# Fitting a nanobody to a DUF3892 protein

The surface this nanobody covers is built mostly from β-strands, with aromatic and aliphatic side chains scattered among polar ones and loops at the margins. It belongs to a DUF3892 domain-containing protein from Flavobacterium. All structures and binding effects here are model predictions, and experiments might show something different.

Target: MERYYISQVRKDIHGVVTDVMLHFSNSQTLSIIGIKNTAFVIQLINSGNSVYTMIWGYPTWHSGAEVSVVRSADGRSYLRTNRNQNDRDNLDNLFPLQN

Starting binder: QVQLVESGGGLVQAGGSLRLSCAVSGRTFNLFLSGWFRQAPGKEREFVATIDSFNIMILYADSVKGRFTISRDTAKNMVFLQMNSLKIEDTALYYCAVSGTIRFNGIMKAEQYQYWGQGTQVTVSS

Modelled complex:
């Protein structure tokens, strides 16, 4: 199963995710795509691709929550994972980008 | 397209310390894993430690946990192995290895790694 994964996020001063560390998996291997902004990820999802969070849980990486695109009342699109906001696989709870 | 050169091996008494270095050159963008393996004469190459390019995933073989520390210097494209409390059974040729991908069930296996150095000898005497 081919999927994209997000392992890390960068947030602006308002706590909104602006950039992610993006990965690709073909069900056997995981690779780095690189740092991508939110608009790129929104385009991936809108084009029919699956994007999930992923989390490190010794001794392996685990698939997390599905990432979806939502529209705010002002018509802007942003990324969200649904479920409990305290879950560590929630997009908002991933490790920060370390650049 | 990726070259690795290990250094820092040598002869050391049991209980001593050594620090191995691996210089990584060539097309180093998108490397995901950097690790160390070792091979004693007449034995198969065995996993020692690995670290990802984000310093989030760090794994050690059970035999070296608490004694060895893997680290990276991204700016210099260097991988290090700090070896403390060395034992005679740590005697081996130590190899640096890197890969641009991770196999989900094989990150401790040599086949996971695409590029290998020539090795640096570590000899621990009593």
């Amino acid at each position: 199963m081919e999927r994209y994964y997000i392992s890390q996020v960068r947030k602006d001063i308002h706590g909104v995710v602006t950039d992610v560390m993006l990965h690709f998996s073909n069900s056997q291997t995981l690779s780095i795509i690189g740092i991508k902004n939110t608009a790129f990820v929104i385009q991936l999802i809108n084009s029919g691709n699956s994007v999930y969070t992923m989390i490190w849980g010794y001794p392996t990486w685990h698939s997390g929550a599905e990432v979806s695109v939502v529209r705010s009342a002002d018509g802007r699109s942003y990324l969200r994972t649904n479920r409990n906001q305290n879950d560590r696989d929630n997009l908002d709870n991933l490790f920060p980008l370390q650049n | 397209q990726v070259q690795l050169v290990e250094s820092g091996g040598g002869l050391v008494q049991a209980g001593g310390s050594l620090r191995l270095s691996c210089a990584v050159s060539g097309r180093t963008f998108n490397l995901f894993l950097s690790g160390w393996f070792r091979q004693a004469p007449g034995k198969e190459r065995e996993f020692v430690a690995t670290i990802d390019s984000f310093n989030i995933m760090i794994l050690y073989a059970d035999s070296v946990k608490g004694r060895f520390t893997i680290s990276r210097d991204t700016a210099k494209n260097m991988v290090f192995l700090q070896m403390n409390s060395l034992k005679i059974e740590d005697t081996a040729l130590y190899y640096c290895a890197v890969s641009g991908t991770i196999r989900f069930n094989g990150i401790m296996k040599a086949e996971q790694y695409q590029y290998w150095g020539q090795g640096t000898q570590v000899t621990v005497s009593s």

Numbering is sequential along each chain, not by an antibody scheme. Each variant is made from, and compared with, the baseline: the best design so far.

## Ile102→Arg

Q: The binder's Ile102, in CDR3, forms a backbone-to-backbone hydrogen bond with target Leu30. What does Ile102→Arg do to target engagement?

A: Engagement is probably far weaker, and the baseline stays. No reliable bound arrangement emerges. Arginine can make the same backbone bond, so its long, charged side chain is the likely problem.

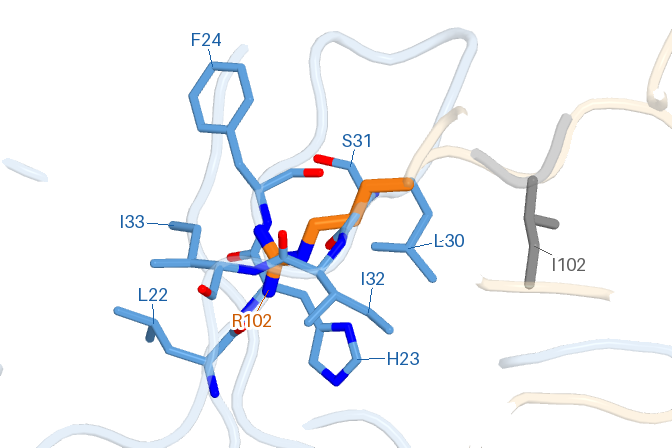
Ile102→Arg, overlaid on the earlier design's pose near target His23, Leu30 and Ile32, with the old side chain gray, the new one orange and target residues blue. These views use one predicted model apiece and draw its polar contacts as dashes; the text goes by what most predictions agree on, which may be fewer bonds.

## Phe32→Leu

Q: The binder's Phe32, in CDR1, rests against target His23, Leu30, Ser31 and Ile32. Does Phe32→Leu weaken or strengthen association?

A: It is predicted to weaken it greatly and is dropped. The binder cannot be placed with confidence. Leucine is hydrophobic too, but may be too small to span this patch.

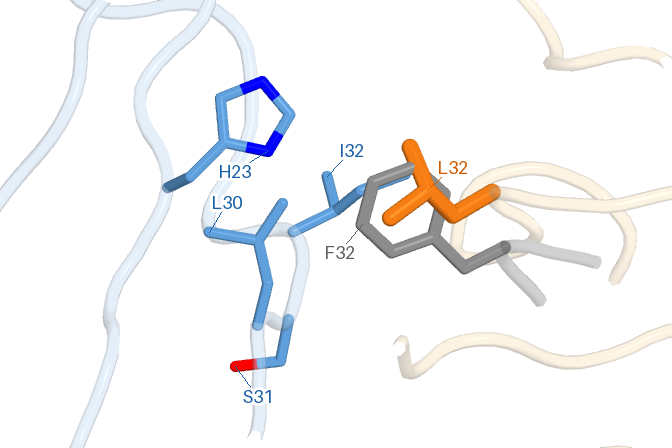
Phe32→Leu beside target His23, Leu30, Ser31 and Ile32.

## Gly100→Tyr

Q: The binder's Gly100, in CDR3, grazes target Leu30, Ser31 and Ile32. Is complex formation favoured or disfavoured by Gly100→Tyr?

A: Favoured in the prediction, making this the new baseline. Tyrosine only brushes target Leu30 and Ser31, but binder Asn30 gains a hydrogen bond to the backbone of target Ile32. The benefit may be indirect, through steadier binding loops.

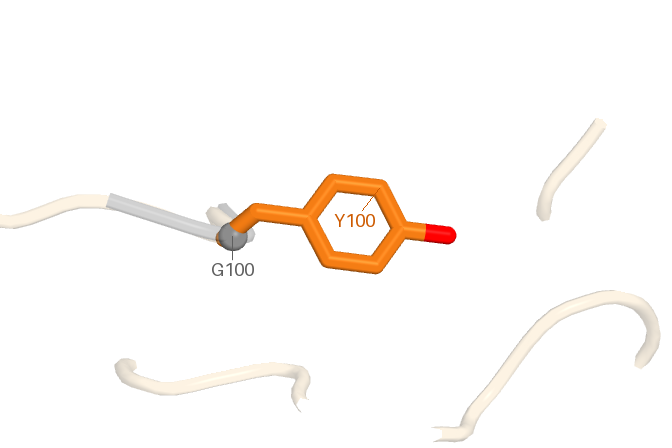
Gly100→Tyr, with no target residue near enough to draw.

## Phe32→Leu with Tyr100 in place

Q: In this baseline, binder Phe32 still meets target His23, Leu30, Ser31 and Ile32. What do you predict for Phe32→Leu now?

A: Probably weaker engagement, so phenylalanine stays. Leucine retains only target Ile32, suggesting that the ring provides the reach to the rest.

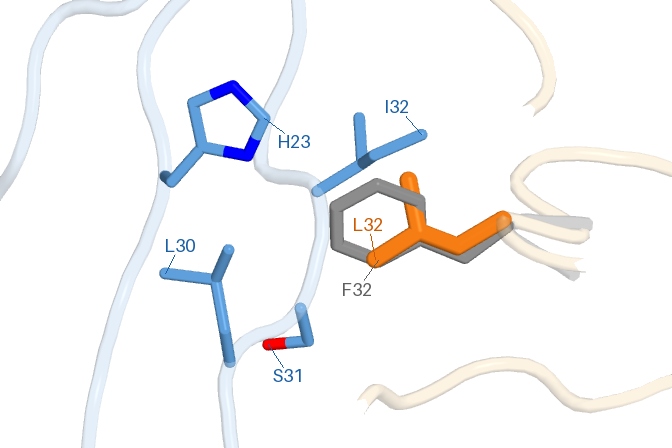
Phe32→Leu in the Tyr100 design, near target His23, Leu30, Ser31 and Ile32.

## Leu59→Ala and Thr101→Ile

Q: The binder's Leu59, in CDR2, lies against target Trp56 and Tyr58, while its Thr101, in CDR3, skims target Thr29, Leu30 and Ser31. Do Leu59→Ala and Thr101→Ile weaken or strengthen association?

A: Neither appreciably, as modelled, and the baseline stands. Alanine keeps only target Tyr58, while isoleucine settles against target Thr29. Both positions may be tolerant, or a loss may offset a gain.

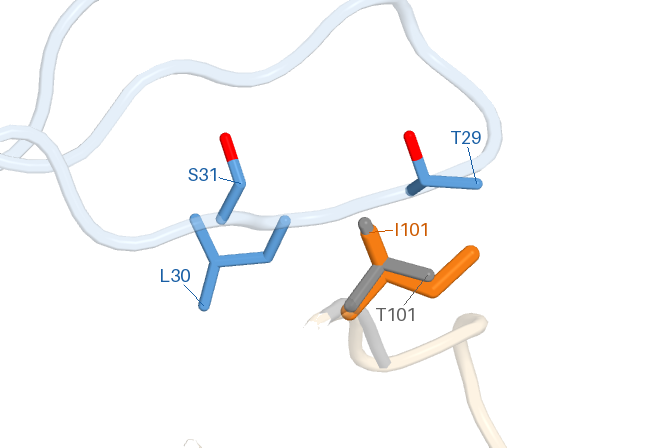
Thr101→Ile near target Thr29, Leu30 and Ser31.

## Tyr100→Gly and Ile102→Phe

Q: Binder Tyr100 brushes target Leu30 and Ser31, and binder Ile102 bonds to that leucine's backbone. Is complex formation favoured or disfavoured by Tyr100→Gly with Ile102→Phe?

A: Strongly disfavoured in the model, so neither is kept. Phenylalanine preserves the backbone bond and presses against target Leu30 and Trp61. However, binder Asn30 loses its hydrogen bond, and binder Phe32 leaves target Leu30 and Ser31. Either mutation could be unsettling CDR1.

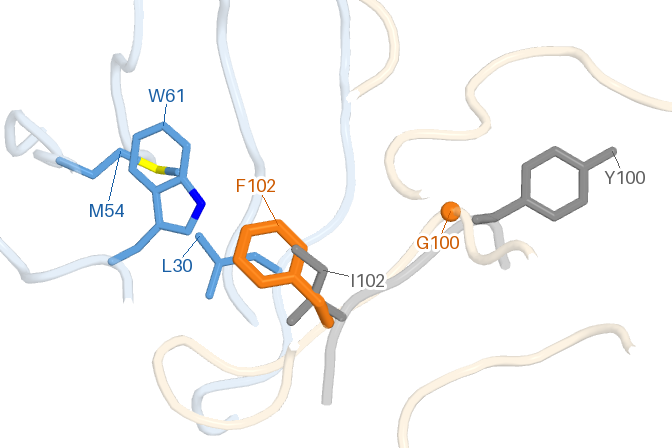
Ile102→Phe and Tyr100→Gly, with target Leu30, Met54 and Trp61.

## Leu31→Tyr and Tyr100→Leu

Q: The binder's Leu31, in CDR1, makes glancing contact with target Ile32, as its Tyr100 does with target Leu30 and Ser31. How do Leu31→Tyr and Tyr100→Leu affect engagement?

A: It is probably much weaker, and both are discarded. The new side chains remain peripheral. Binder Thr101 and Ile102 gain packing, but binder Asn30 again loses its bond. This fits a supporting role for Tyr100, although Leu31→Tyr could also be responsible.

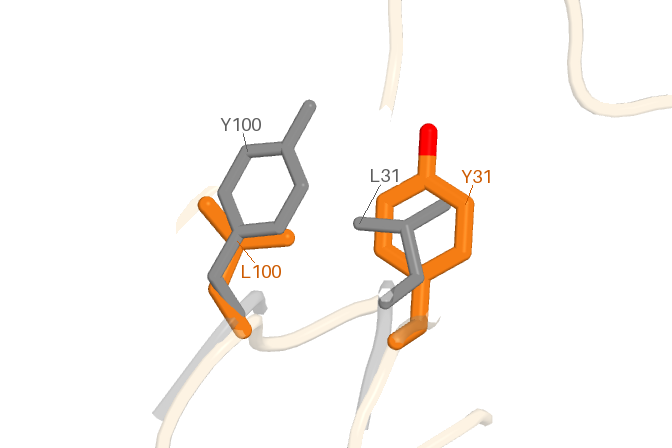
Tyr100→Leu and Leu31→Tyr, with no target residue within drawing range.

## Gly106→Asn and Gln112→Asp

Q: Neither Gly106 nor Gln112, both in the binder's CDR3, touches the target consistently. Do Gly106→Asn and Gln112→Asp weaken or strengthen association?

A: They are predicted to strengthen it, and both join the baseline. The new residues make no lasting contact either, but binder Thr101 now leans on target Leu30, and binder Ile102 on target Leu30 and Trp61. One or both mutations may adjust the loop's shape.

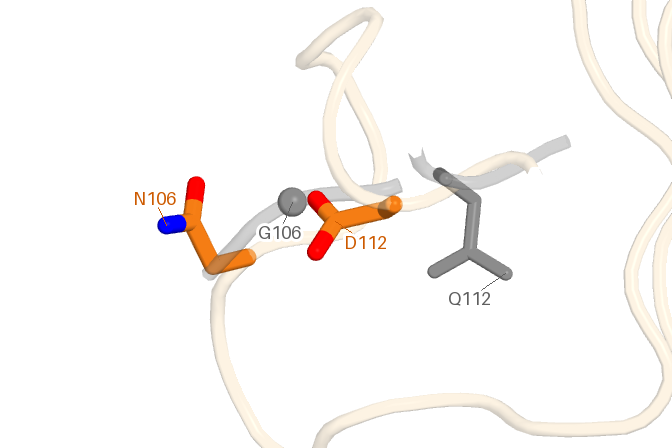
Gly106→Asn and Gln112→Asp, with no target residue close enough to show.

## Leu31→Phe and Phe104→Arg

Q: Binder Leu31 grazes target Ile32. Binder Phe104, in CDR3, sits among target Tyr5, Leu30, Trp61, His62 and Ser63, with a backbone hydrogen bond to target Thr60. Is complex formation favoured or disfavoured by Leu31→Phe with Phe104→Arg?

A: Heavily disfavoured by prediction, leaving the baseline unchanged. Phe31 still only grazes the target. Arginine keeps the Thr60 bond and adds one to target Tyr5, but loses the packing. Binder Asn30 and Lys65 also lose their bonds to target Ile32 and Tyr58. Charge in a largely hydrophobic pocket is a plausible cause, though it is not tested alone.

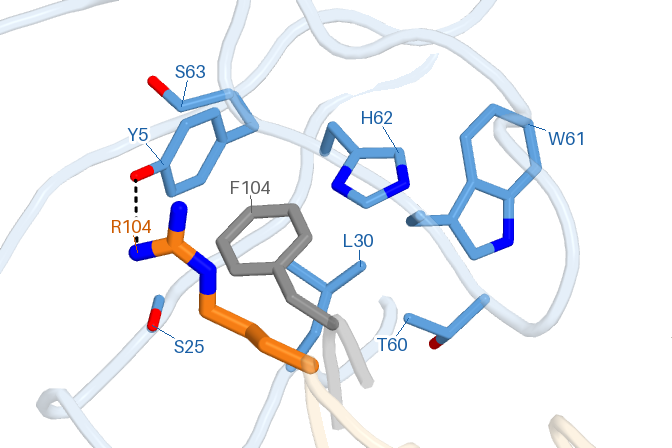
Phe104→Arg among target Tyr5, Leu30, Thr60, Trp61, His62 and Ser63.

## Phe54→His

Q: The binder's Phe54, in CDR2, covers target Gln8, Met21, His23 and Ile32, with a backbone hydrogen bond to target Gln98. What do you expect of Phe54→His?

A: Probably far weaker engagement, so it is set aside. Histidine holds only target Gln8 and Met21. Its polar ring may be costly to bury beside methionine and isoleucine.

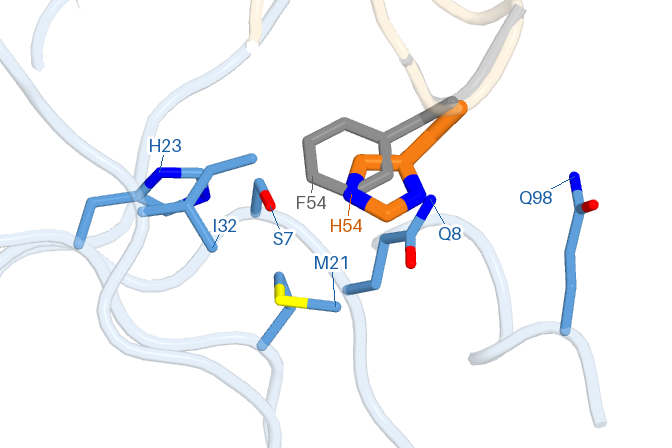
Phe54→His near target Gln8, Met21, His23, Ile32 and Gln98.

## Phe32→Ile

Q: Binder Phe32 spans target His23, Leu30, Ser31 and Ile32. Does Phe32→Ile weaken or strengthen association?

A: It sharply weakens modelled association and is not retained. Like leucine, isoleucine reaches only target Ile32, and binder Thr101, Ile102 and Phe104 each shed some packing. The broad ring may help seat CDR3 as well.

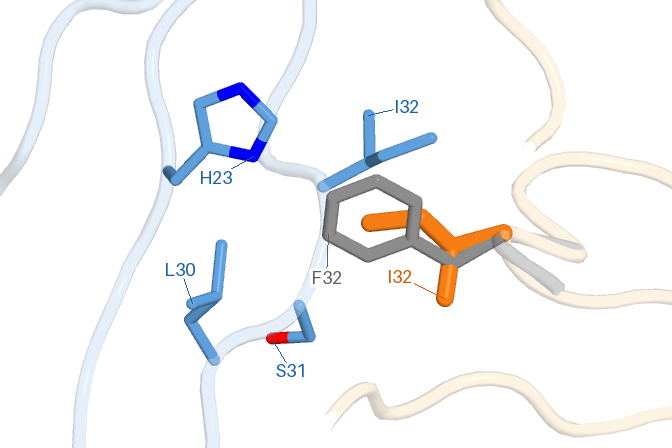
Phe32→Ile beside target His23, Leu30, Ser31 and Ile32.

## Phe104→Leu

Q: Binder Phe104 nestles among target Tyr5, Leu30, Trp61, His62 and Ser63 and bonds to target Thr60. Is complex formation favoured or disfavoured by Phe104→Leu?

A: Favoured, the model suggests, and the variant becomes the baseline. Leucine gives up target His62 and the Thr60 bond but reaches target Met54. Binder Asp52 and Asn105 gain hydrogen bonds to target Trp61 and His62 respectively, and binder Thr101 meets target Ser31. A smaller hydrophobic group may let its neighbours settle closer.

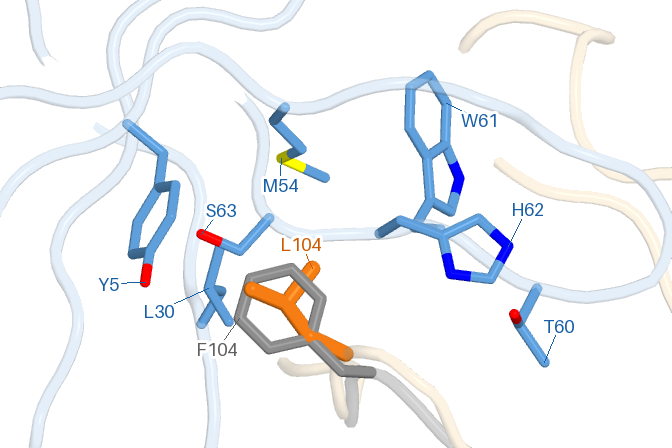
Phe104→Leu among target Tyr5, Leu30, Met54, Trp61 and Ser63.

## Ile102→Phe

Q: Binder Ile102 now rests on target Leu30 and Trp61, besides making its backbone bond. What is the consequence of Ile102→Phe alone?

A: Probably weaker engagement, so isoleucine remains. The ring keeps those contacts and adds target Met54. However, binder Phe32 loses target His23 and Leu30, and binder Asn30 loses a bond to the backbone of target Ile33. The added bulk seems to crowd CDR1.

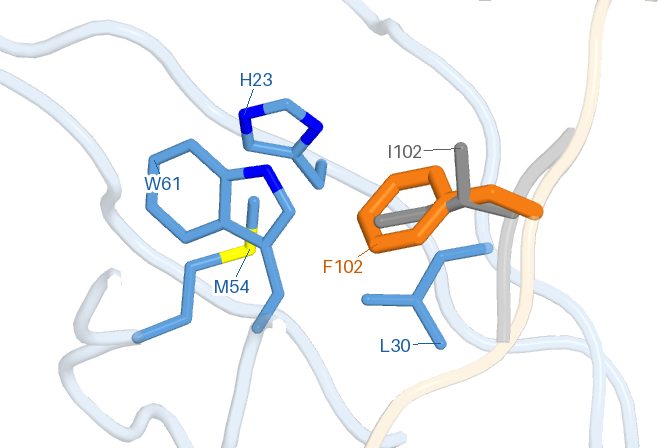
Ile102→Phe with target His23, Leu30, Met54 and Trp61.

## Asn106→Gln

Q: Binder Asn106 now lightly touches target Thr60. Does Asn106→Gln weaken or strengthen association?

A: Neither to any clear degree in the prediction, and the baseline holds. Glutamine makes the same faint contact, so the amide's length appears unimportant here.

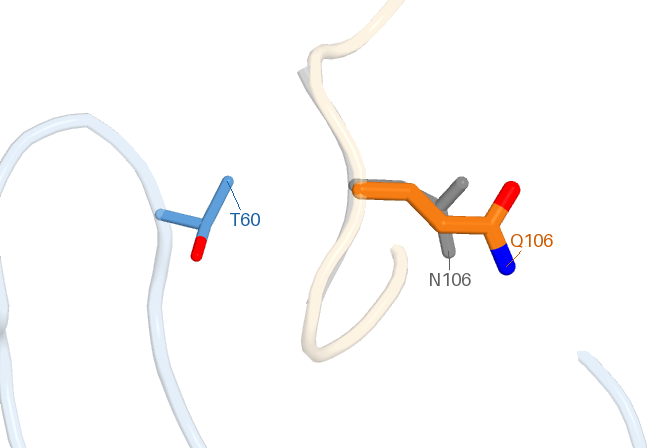
Asn106→Gln next to target Thr60.

## Phe54→Leu

Q: Binder Phe54 contacts target Gln8, Met21, His23 and Ile32 and bonds to target Gln98. Is complex formation favoured or disfavoured by Phe54→Leu?

A: Neither; predicted formation is about the same, and phenylalanine stays. Leucine keeps target Gln8 and Met21 and adds target Trp61. It loses the same contacts as histidine does in an earlier baseline, suggesting that hydrophobicity matters more than a ring.

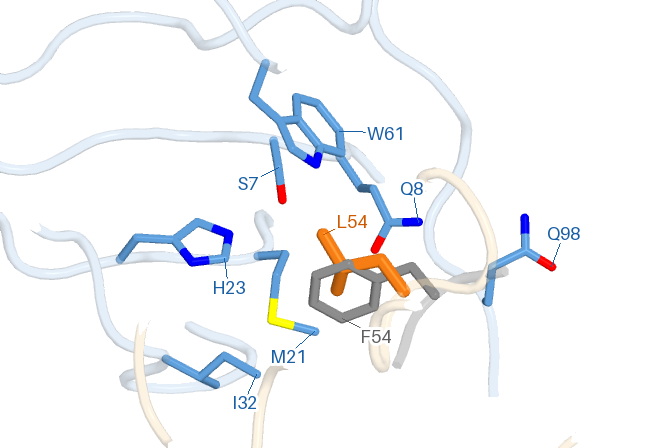
Phe54→Leu near target Gln8, Met21, His23, Ile32 and Trp61.

## Thr101→Gln

Q: Binder Thr101 lies along target Thr29, Leu30 and Ser31. How does Thr101→Gln affect engagement?

A: There is probably little change, and it is not adopted. Glutamine contacts only target Thr29, but adds a hydrogen bond there, which may offset the lost packing.

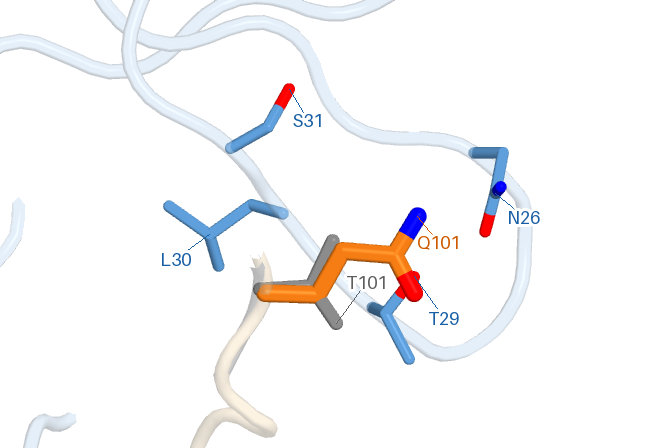
Thr101→Gln beside target Thr29, Leu30 and Ser31.

## Asn30→Asp

Q: The binder's Asn30, in CDR1, sits against target Ile32 and hydrogen-bonds to the backbone of target Ile32 and Ile33. Does Asn30→Asp weaken or strengthen association?

A: It does neither appreciably, as computed, so the baseline is unchanged. Aspartate loses those bonds and merely skims target Ile32, while binder Leu104 loses target Met54. The contacts do not explain this tolerance; Asn30's bonds may accompany a good fit without driving it.

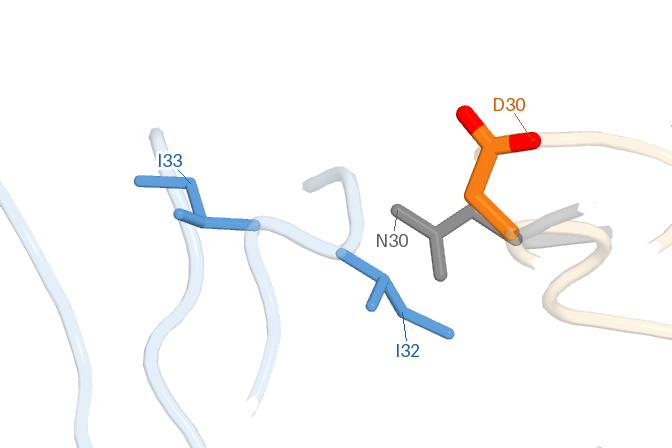
Asn30→Asp beside target Ile32 and Ile33.

## What the target wants

The best design carries Gly100→Tyr, Gly106→Asn, Gln112→Asp and Phe104→Leu. It is predicted to bind far better than the starting nanobody, with a confidently modelled interface.

Final binder: QVQLVESGGGLVQAGGSLRLSCAVSGRTFNLFLSGWFRQAPGKEREFVATIDSFNIMILYADSVKGRFTISRDTAKNMVFLQMNSLKIEDTALYYCAVSYTIRLNNIMKAEDYQYWGQGTQVTVSS

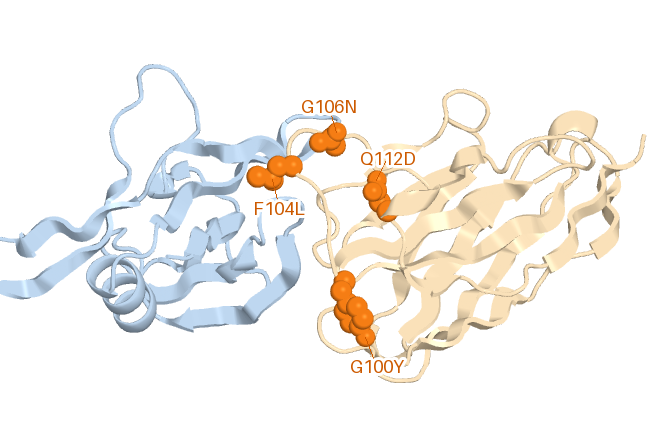
The final complex, with the target pale blue, the binder pale orange and side chains that differ from the start as orange spheres.

The predictions favour a hydrophobic core around target His23, Leu30, Ile32 and Trp61, with side chains sized to fit. On the binder, that means phenylalanine at 32, isoleucine at 102 with its backbone bonded to target Leu30, leucine at 104, and phenylalanine or leucine at 54. Binder Ile56 and Met57 cover target Trp56 and Trp61, though neither is tested.

Behind the interface, the predictions favour binder Tyr100 and the Asn106 and Asp112 pair, perhaps for their effect on loop shape. Binder positions 30, 101 and 106 tolerate the polar replacements tried.

They argue against smaller aliphatic residues at binder position 32, histidine at 54, and arginine or phenylalanine at 102. Arginine at 104 and aromatic residues at 31 are also suspect, but appear only alongside other mutations.